User: The target is a GAF domain-containing protein from Alteromonadaceae.

Target sequence: MLSKSPISTSLLTKQQLLSVIDAQTEIIRKHLNPTQIMERMAELASDLTFASGGVVELAEGDEMVYMAATGLARNNIGLRLKANTSLSGLCIQKGQVLNCQDANTDNRVDAEACERVGLRSMLVVPLQTDGQLVGVLKVFSAKTNAFDDVDVQILQLIASVISAAIASGGAR

Starting nanobody, numbered sequentially: EVQLVESGGGLVQAGGSLRLSCVASGIILSTFYVAWYRQPPGNERDWVATIIDDKTTYADSVKGRFTVSRDNAKNTLYLQMNSLEPEDTATYYCWDFYRNIWGQGTLVTVSS

Predicted structure:
Amino acid sequence: MLSKSPISTSLLTKQQLLSVIDAQTEIIRKHLNPTQIMERMAELASDLTFASGGVVELAEGDEMVYMAATGLARNNIGLRLKANTSLSGLCIQKGQVLNCQDANTDNRVDAEACERVGLRSMLVVPLQTDGQLVGVLKVFSAKTNAFDDVDVQILQLIASVISAAIASGGAR
Amino acid sequence: EVQLVESGGGLVQAGGSLRLSCVASGIILSTFYVAWYRQPPGNERDWVATIIDDKTTYADSVKGRFTVSRDNAKNTLYLQMNSLEPEDTATYYCWDFYRNIWGQGTLVTVSS
């Protein structure tokens, strides 16, 4: 592959692409519901980016709610955080990928909260259905500067799978 | 027109029960993600209970006392509230994820 896309897909390895395809096939073959898809996709995102954990968060009112969580975050399913004070909420507000290279120096994140769980960097991409920003896919790491442009492409691909799954839940 | 309408509120003695209803019109309630919130007098709106897919979750303050359910045939979301306490006094709202809309609310007053 070399890409006509403004986002260079040539950065993805064959193994990364095959892993996404295998996960999409599993979703279809097993008829996974949106919750199961979010769980599987958070796991895949963490695995493919070598993260310390992955999270899918959905916007509910003025909060972000942890719908699926893996790794260091796996006990945080159901956690609710105010959107206006979080990097995830900022991601939805801007509609942009946000890459926090170091939680200790990034004013957008709660450095004390990150220190308590050992987080040093994170990558957040928006989830969008029918033109609405409805949540985020996030990965994080105990290392600084853990996520690059390849990881962004991986998360954006996985986010598109998640977005499609939650769009089928009755918006029409 | 698209709207959510809550009903079933009222005055009740502590220890009592109420069942709230939220009826959607102009839309079908999301089968994925719907919730109840409440706003105590003079305070911010607080989360109460959520249905996501076939799973229900509850705020710690209402666990074991409140039950959320839905009847798809009636396009209605329910909140059964038992063992009510004065701290449950609030206006209760239903919410739909996909349309990000709220109802007008129904007032619940729990007297001691």

Advisor: All structures and changes in binding discussed here are computed, not measured.

User: What does Thr31Ser/Asn100Ile do to the nanobody?

Advisor: Thr31 in CDR1 hydrogen-bonds to the target's Gly169 backbone, while Asn100 in CDR3 has no steady contact. The candidate is predicted to bind more weakly and is dropped. No reliable pose emerges, and since serine keeps the hydroxyl, the cause is unclear.

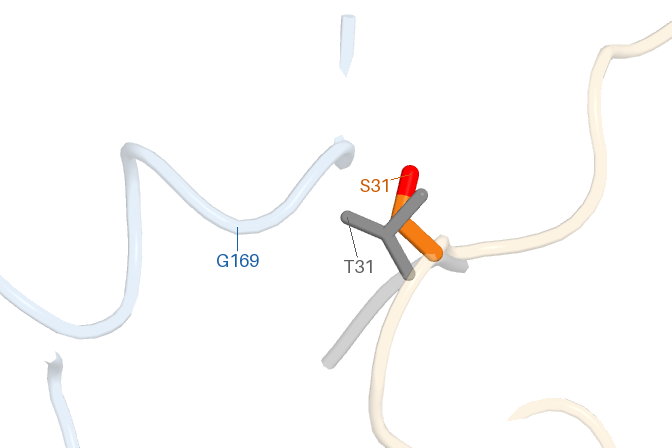
Thr31Ser near target Gly169, overlaid on the earlier pose, with the old side chain gray, the new orange and target residues blue. These views use one predicted model apiece and draw its polar contacts as dashes; a bond that most other predictions lack is treated as absent in the text.

User: And Thr31Ser/Lys55Asn?

Advisor: Thr31 again starts with its backbone bond, and Lys55 in CDR2 has no lasting partner. Binding is predicted to be much weaker, so the starting design stays. Without a dependable pose, neither swap can be singled out.

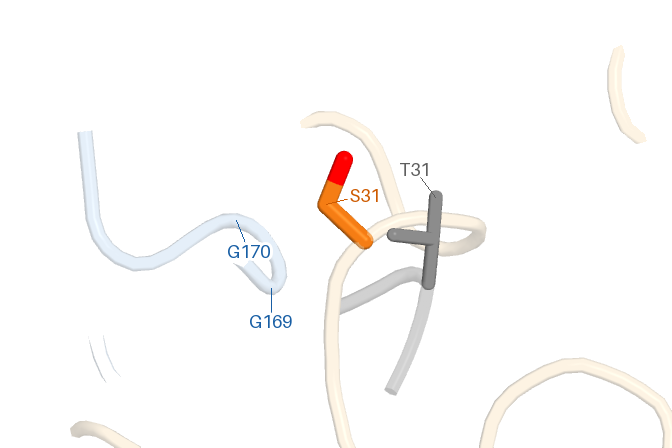
Thr31Ser overlaid near target Gly169 and Gly170.

User: What about Asp53Trp/Lys55Asn?

Advisor: Asp53 in CDR2 hydrogen-bonds to the target's Thr35, including its backbone; Lys55 has no steady contact. This candidate is predicted to bind much more tightly and becomes the best design so far. Trp53 lies against the target's Pro34 and Met38, while Asn55 only grazes Thr35. The binder's Phe32 gives up target Pro34, Met38 and Leu58, and its Tyr37, Trp95 and Phe97 gain contacts with target Glu63, Gly61 and Gln132, respectively. A broad ring probably suits this nonpolar helical patch better than a charge, though the swaps are not separated.

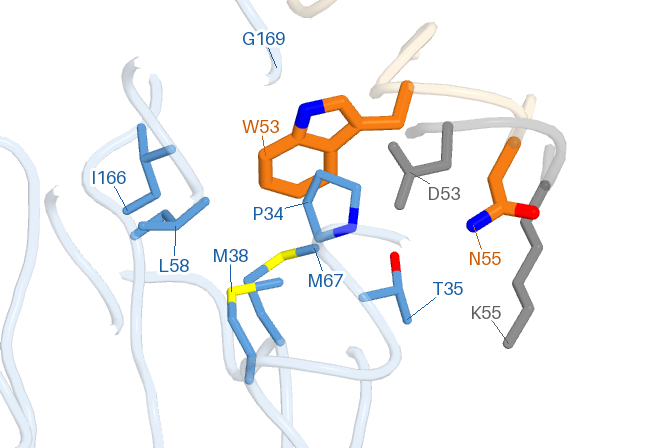
Asp53Trp/Lys55Asn with target Pro34, Thr35 and Met38.

User: How does Ala35Thr/Ile52Lys fare?

Advisor: The binder's Ala35 sits against target Glu60, and Ile52 against target Met67. The pair is predicted to destabilize the complex greatly and is discarded. The pose is uncertain, but threonine may crowd Glu60, and lysine may bring a charge onto a greasy surface.

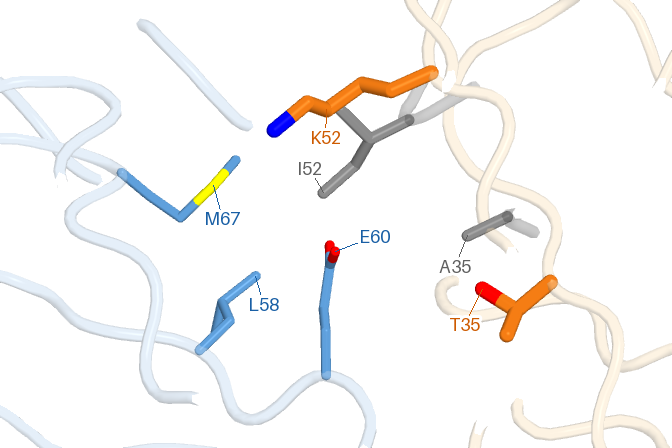
Ala35Thr/Ile52Lys with target Leu58, Glu60 and Met67.

User: What happens with Thr31Asn/Ile52Leu?

Advisor: Thr31 now only brushes the target's Gly169 and Arg172, and Ile52 rests on its Met67. Tighter binding is predicted, making this the best design so far. Leu52 keeps Met67, Asn31 skims target Gly170, and Trp53 takes over target Gly169 from Phe32. Leucine's different branching may fit better, but either swap could be responsible.

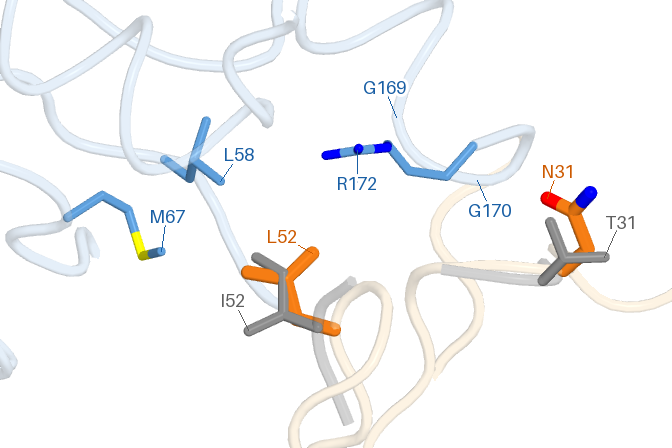
Thr31Asn/Ile52Leu with target Met67, Gly169 and Gly170.

User: And Ile28Thr/Asn31Ser/Asp54Gly?

Advisor: Asn31 grazes the target's Gly170; Ile28 in CDR1 and Asp54 in CDR2 have no steady partners. The trio is predicted to stabilize the complex and is carried forward as the best design so far. None of the new residues holds a contact, so the interface does not explain the gain. Serine at 31, present in two dropped candidates, is evidently tolerated here.

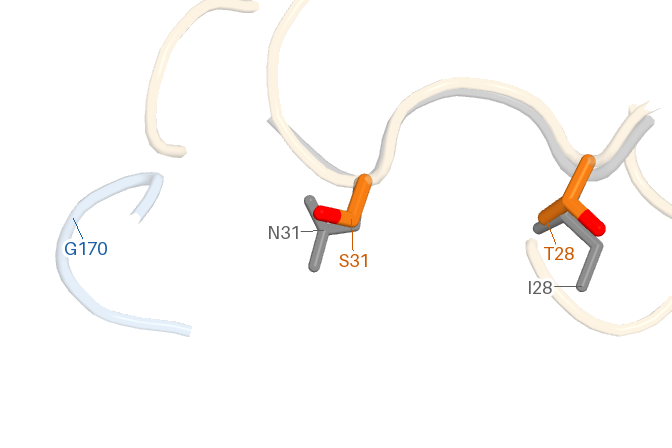
Ile28Thr and Asn31Ser, with target Gly170.

User: What comes of Phe32Met/Trp53Lys?

Advisor: Phe32 now touches the target's Gly169, and Trp53 covers its Pro34, Met38, Ile166 and Gly169. Much weaker binding is predicted, and the swaps are dropped. There is no trustworthy pose; flexible chains, one charged, probably replace the two rings poorly.

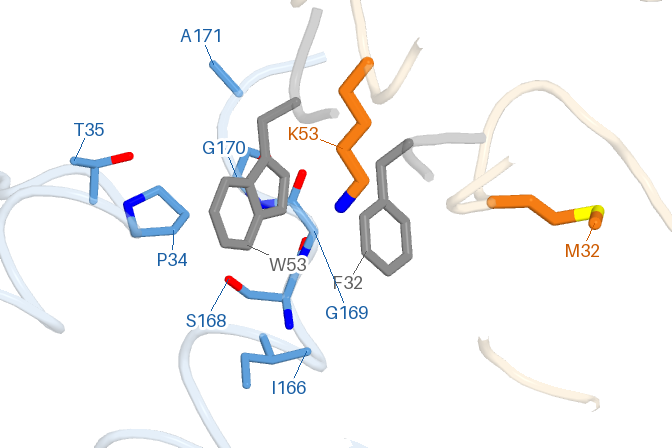
Phe32Met/Trp53Lys overlaid near target Pro34, Ile166 and Gly169.

User: How about Phe32Gly/Tyr33Phe/Phe97Gly?

Advisor: Phe32 meets target Gly169, and Tyr33 lies against target Leu58 and Glu60, hydrogen-bonding to the latter. Phe97 in CDR3 rests on target Val134 and bonds through its backbone to Gln132. The candidate is predicted to bind far more weakly and is set aside. The nanobody docks differently: Phe33 meets target Met38 and Met67, Gly97 just reaches Met67, and Gly32 holds nothing. Losing two rings and a hydroxyl plausibly removes the original anchors.

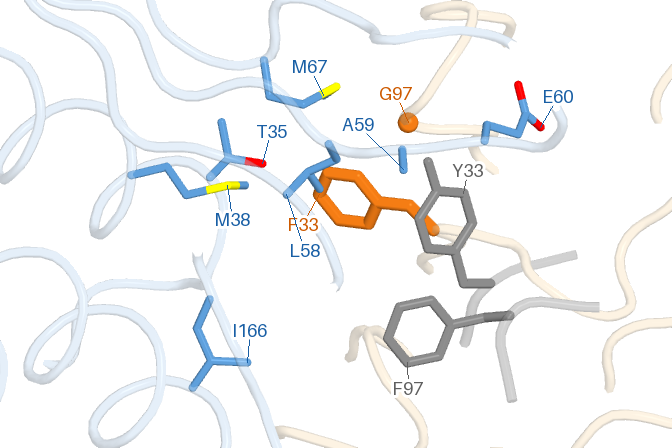
Tyr33Phe and Phe97Gly with target Met38, Glu60 and Met67.

User: And Phe32Thr/Trp53Leu?

Advisor: Phe32 touches the target's Gly169, and Trp53 spans its patch from Pro34 to Ile166. These swaps are predicted to destabilize the complex strongly and are not kept. No clear pose forms. Leucine is nonpolar but may be too small, although Thr32 could also be responsible.

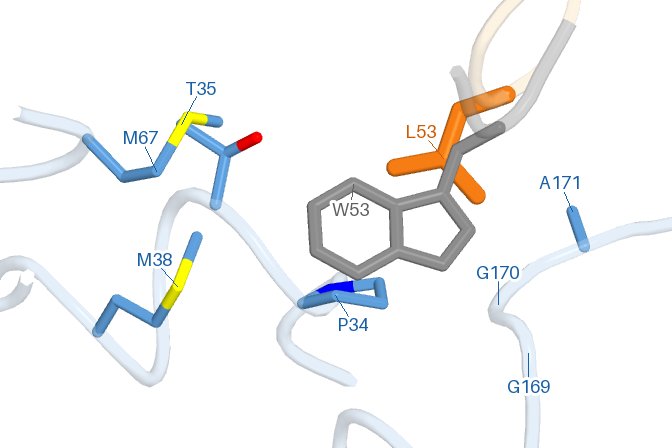
Trp53Leu overlaid near target Pro34, Met38 and Gly169.

User: What does Thr50Ser/Leu52Phe do?

Advisor: Thr50 in CDR2 nestles against the target's Glu60 and hydrogen-bonds to it; Leu52 contacts its Met67. Predicted binding is much weaker, so both stay as they were. The pose is unresolved, but serine lacks a methyl for packing, and phenylalanine may fit less well than leucine.

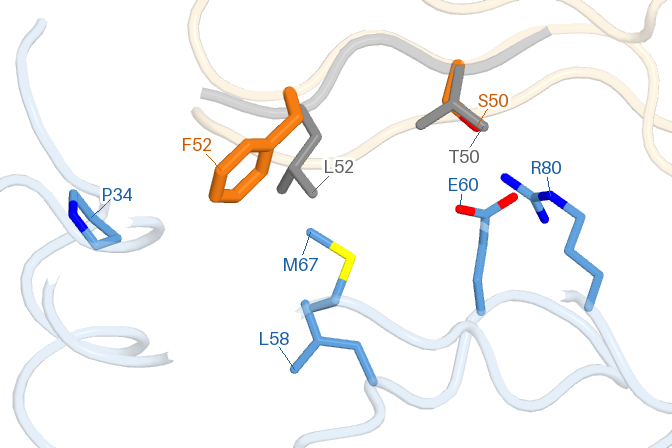
Thr50Ser/Leu52Phe overlaid near target Glu60 and Met67.

User: What about Thr50Asn/Arg99Tyr?

Advisor: Thr50 holds target Glu60, and Arg99 in CDR3 bonds through its backbone to target Gln132. The candidate is predicted to bind much more weakly and is dropped. Asn50 keeps both kinds of Glu60 contact, while Tyr99 hardly reaches Gln132. The binder's Tyr98 picks up that backbone bond, and Phe97 gains target Ile166. CDR3 may shift, but the contacts do not explain so large a loss.

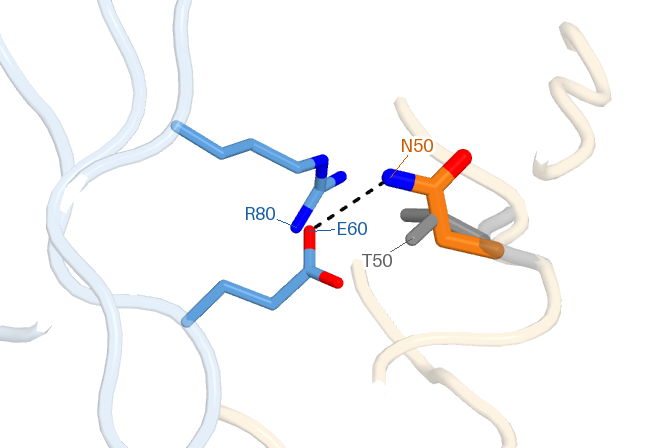
Thr50Asn with target Glu60 and Arg80.

User: And Phe32Leu/Leu52Tyr?

Advisor: Phe32 lies on the target's Gly169 and Leu52 on its Met67. A large destabilization of the complex is predicted, and neither swap is kept. Tyr52 still touches Met67, and Leu32 skims target Gly170. Contacts appear with target Thr35, Leu58 and Ile166, but both CDR3 backbone bonds to target Gln132 vanish, along with Tyr37's packing on target Glu63. The changed bulk may tilt the nanobody.

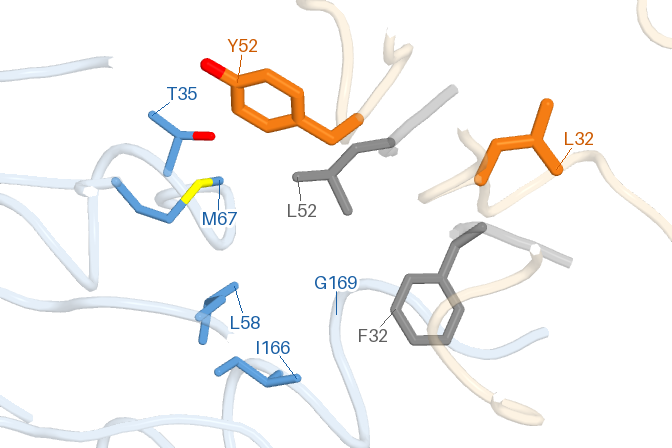
Phe32Leu/Leu52Tyr with target Met67, Ile166 and Gly169.

User: How does Phe32Leu/Tyr33Lys/Trp53Lys fare?

Advisor: These rings cover the target's Gly169, its Leu58 and Glu60, and its Pro34 patch, respectively. Far weaker binding is predicted, so the candidate is discarded. No pose is convincing. Lys33 could in principle pair with Glu60, but losing so much aromatic surface probably costs more.

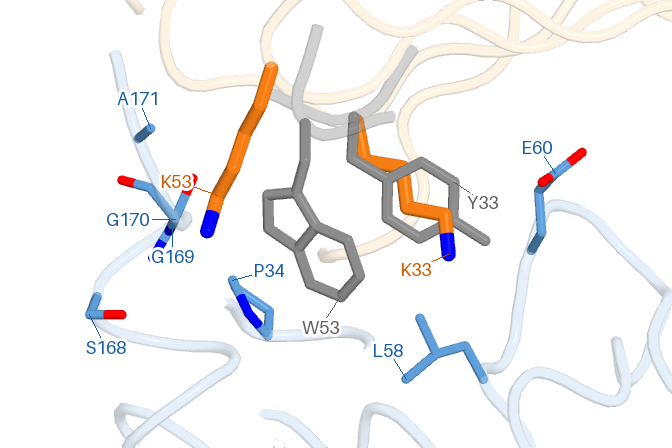
Tyr33Lys and Trp53Lys overlaid near target Pro34, Leu58 and Glu60.

User: What happens with Phe32Tyr/Tyr33Leu/Thr50Leu?

Advisor: Phe32 touches target Gly169, while Tyr33 and Thr50 both hydrogen-bond to target Glu60. The set is predicted to destabilize the complex severely and is dropped. The pose is uncertain, but two leucines would deprive that carboxylate of two hydroxyl partners.

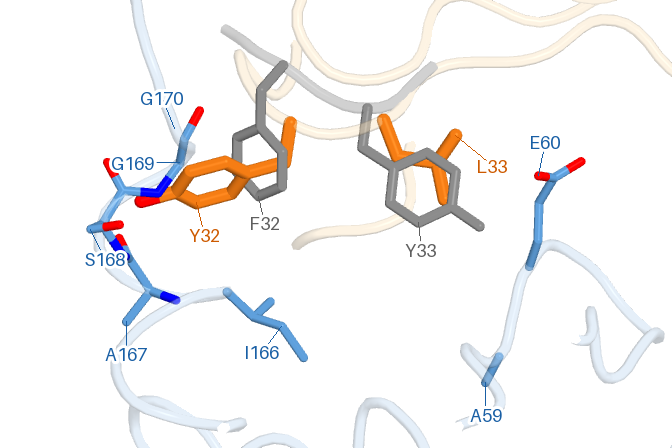
Phe32Tyr and Tyr33Leu overlaid near target Glu60 and Gly169.

User: And Leu52Ile/Phe97Met/Arg99Ser?

Advisor: Leu52 contacts target Met67 and Phe97 target Val134, while the Phe97 and Arg99 backbones bond to target Gln132. The candidate is predicted to bind much more weakly and is not kept. It has no reliable pose. Earlier designs accommodate Ile52, so the CDR3 swaps are the likelier cause.

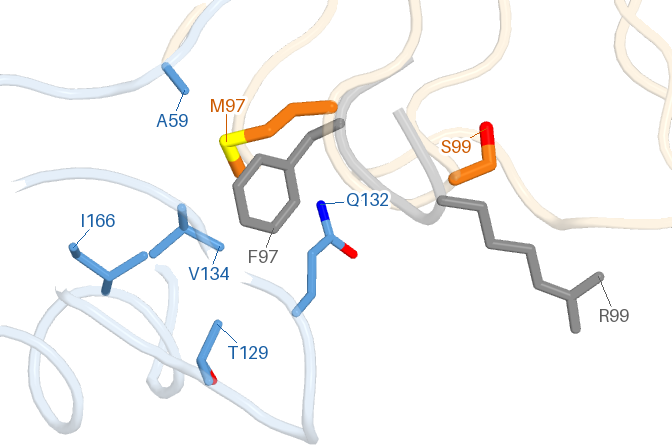
Phe97Met and Arg99Ser overlaid near target Gln132 and Val134.

User: What about Thr50Arg/Arg99Leu?

Advisor: Thr50 bonds to the target's Glu60, and the Arg99 backbone to its Gln132. Binding is predicted to be far weaker, and the pair is dropped. Arg50 forms a salt bridge with Glu60 but sits near the target's positive Arg80, and Leu99 has no steady contact. The binder's Glu44 gains a salt bridge to target Lys82, while Tyr37 loses its packing on target Glu63. Repulsion and the lost contacts may outweigh both bridges.

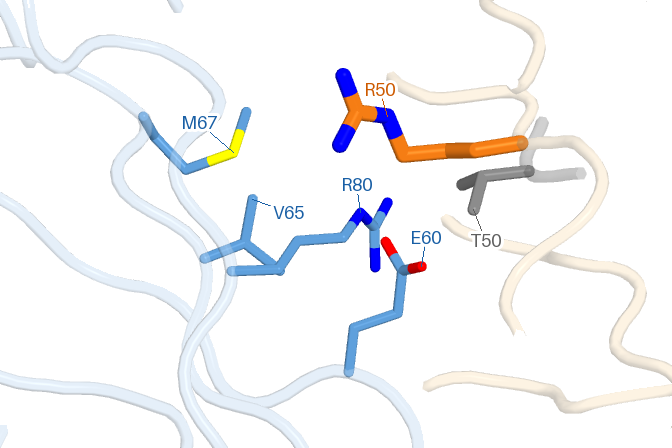
Thr50Arg with target Glu60 and Arg80.

User: And Trp53Tyr/Phe97Leu?

Advisor: Trp53 covers the target's Pro34, Met38, Ile166 and Gly169; Phe97 rests on its Val134 and bonds to Gln132. The swaps are predicted to destabilize the complex greatly and are discarded. No dependable pose emerges. Both side chains shrink, so either may leave a gap.

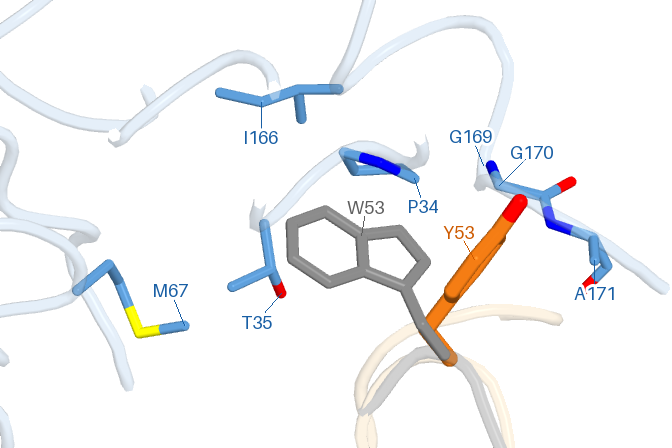
Trp53Tyr overlaid near target Pro34, Ile166 and Gly169.

User: Which design is best overall?

Advisor: The one carrying Ile28Thr/Thr31Ser/Ile52Leu/Asp53Trp/Asp54Gly/Lys55Asn. It is predicted to bind much more tightly than the start, with a confidently modelled interface.

Its sequence: EVQLVESGGGLVQAGGSLRLSCVASGITLSSFYVAWYRQPPGNERDWVATILWGNTTYADSVKGRFTVSRDNAKNTLYLQMNSLEPEDTATYYCWDFYRNIWGQGTLVTVSS

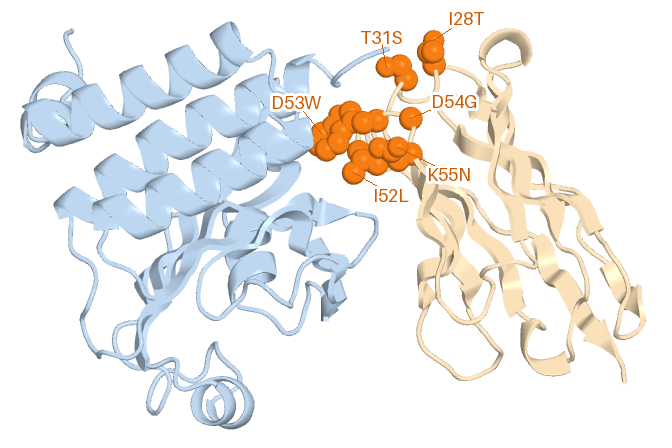
The final complex, with the target pale blue, the binder pale orange and side chains that differ from the start as orange spheres.

User: What does this target want from a binder?

Advisor: The predictions favor a broad aromatic at binder position 53, with tryptophan covering the target's Pro34, Met38, Ile166 and Gly169, and a branched aliphatic at 52 against its Met67. They favor surrounding the target's Glu60 with neutral hydrogen-bond donors, namely the binder's Tyr33, Tyr37, Trp47 and Thr50, with small Ala35 and aromatic Trp95 alongside. They also favor keeping the binder's Phe32 on target Gly169, Phe97 on target Val134, and the backbone bonds from Phe97 and Arg99 to target Gln132.

They disfavor charges on the nonpolar patches, aromatics at 52, arginine at 50 beside the target's Arg80, and smaller replacements for the interface rings. Because every candidate combines swaps, these preferences remain inferences about individual positions.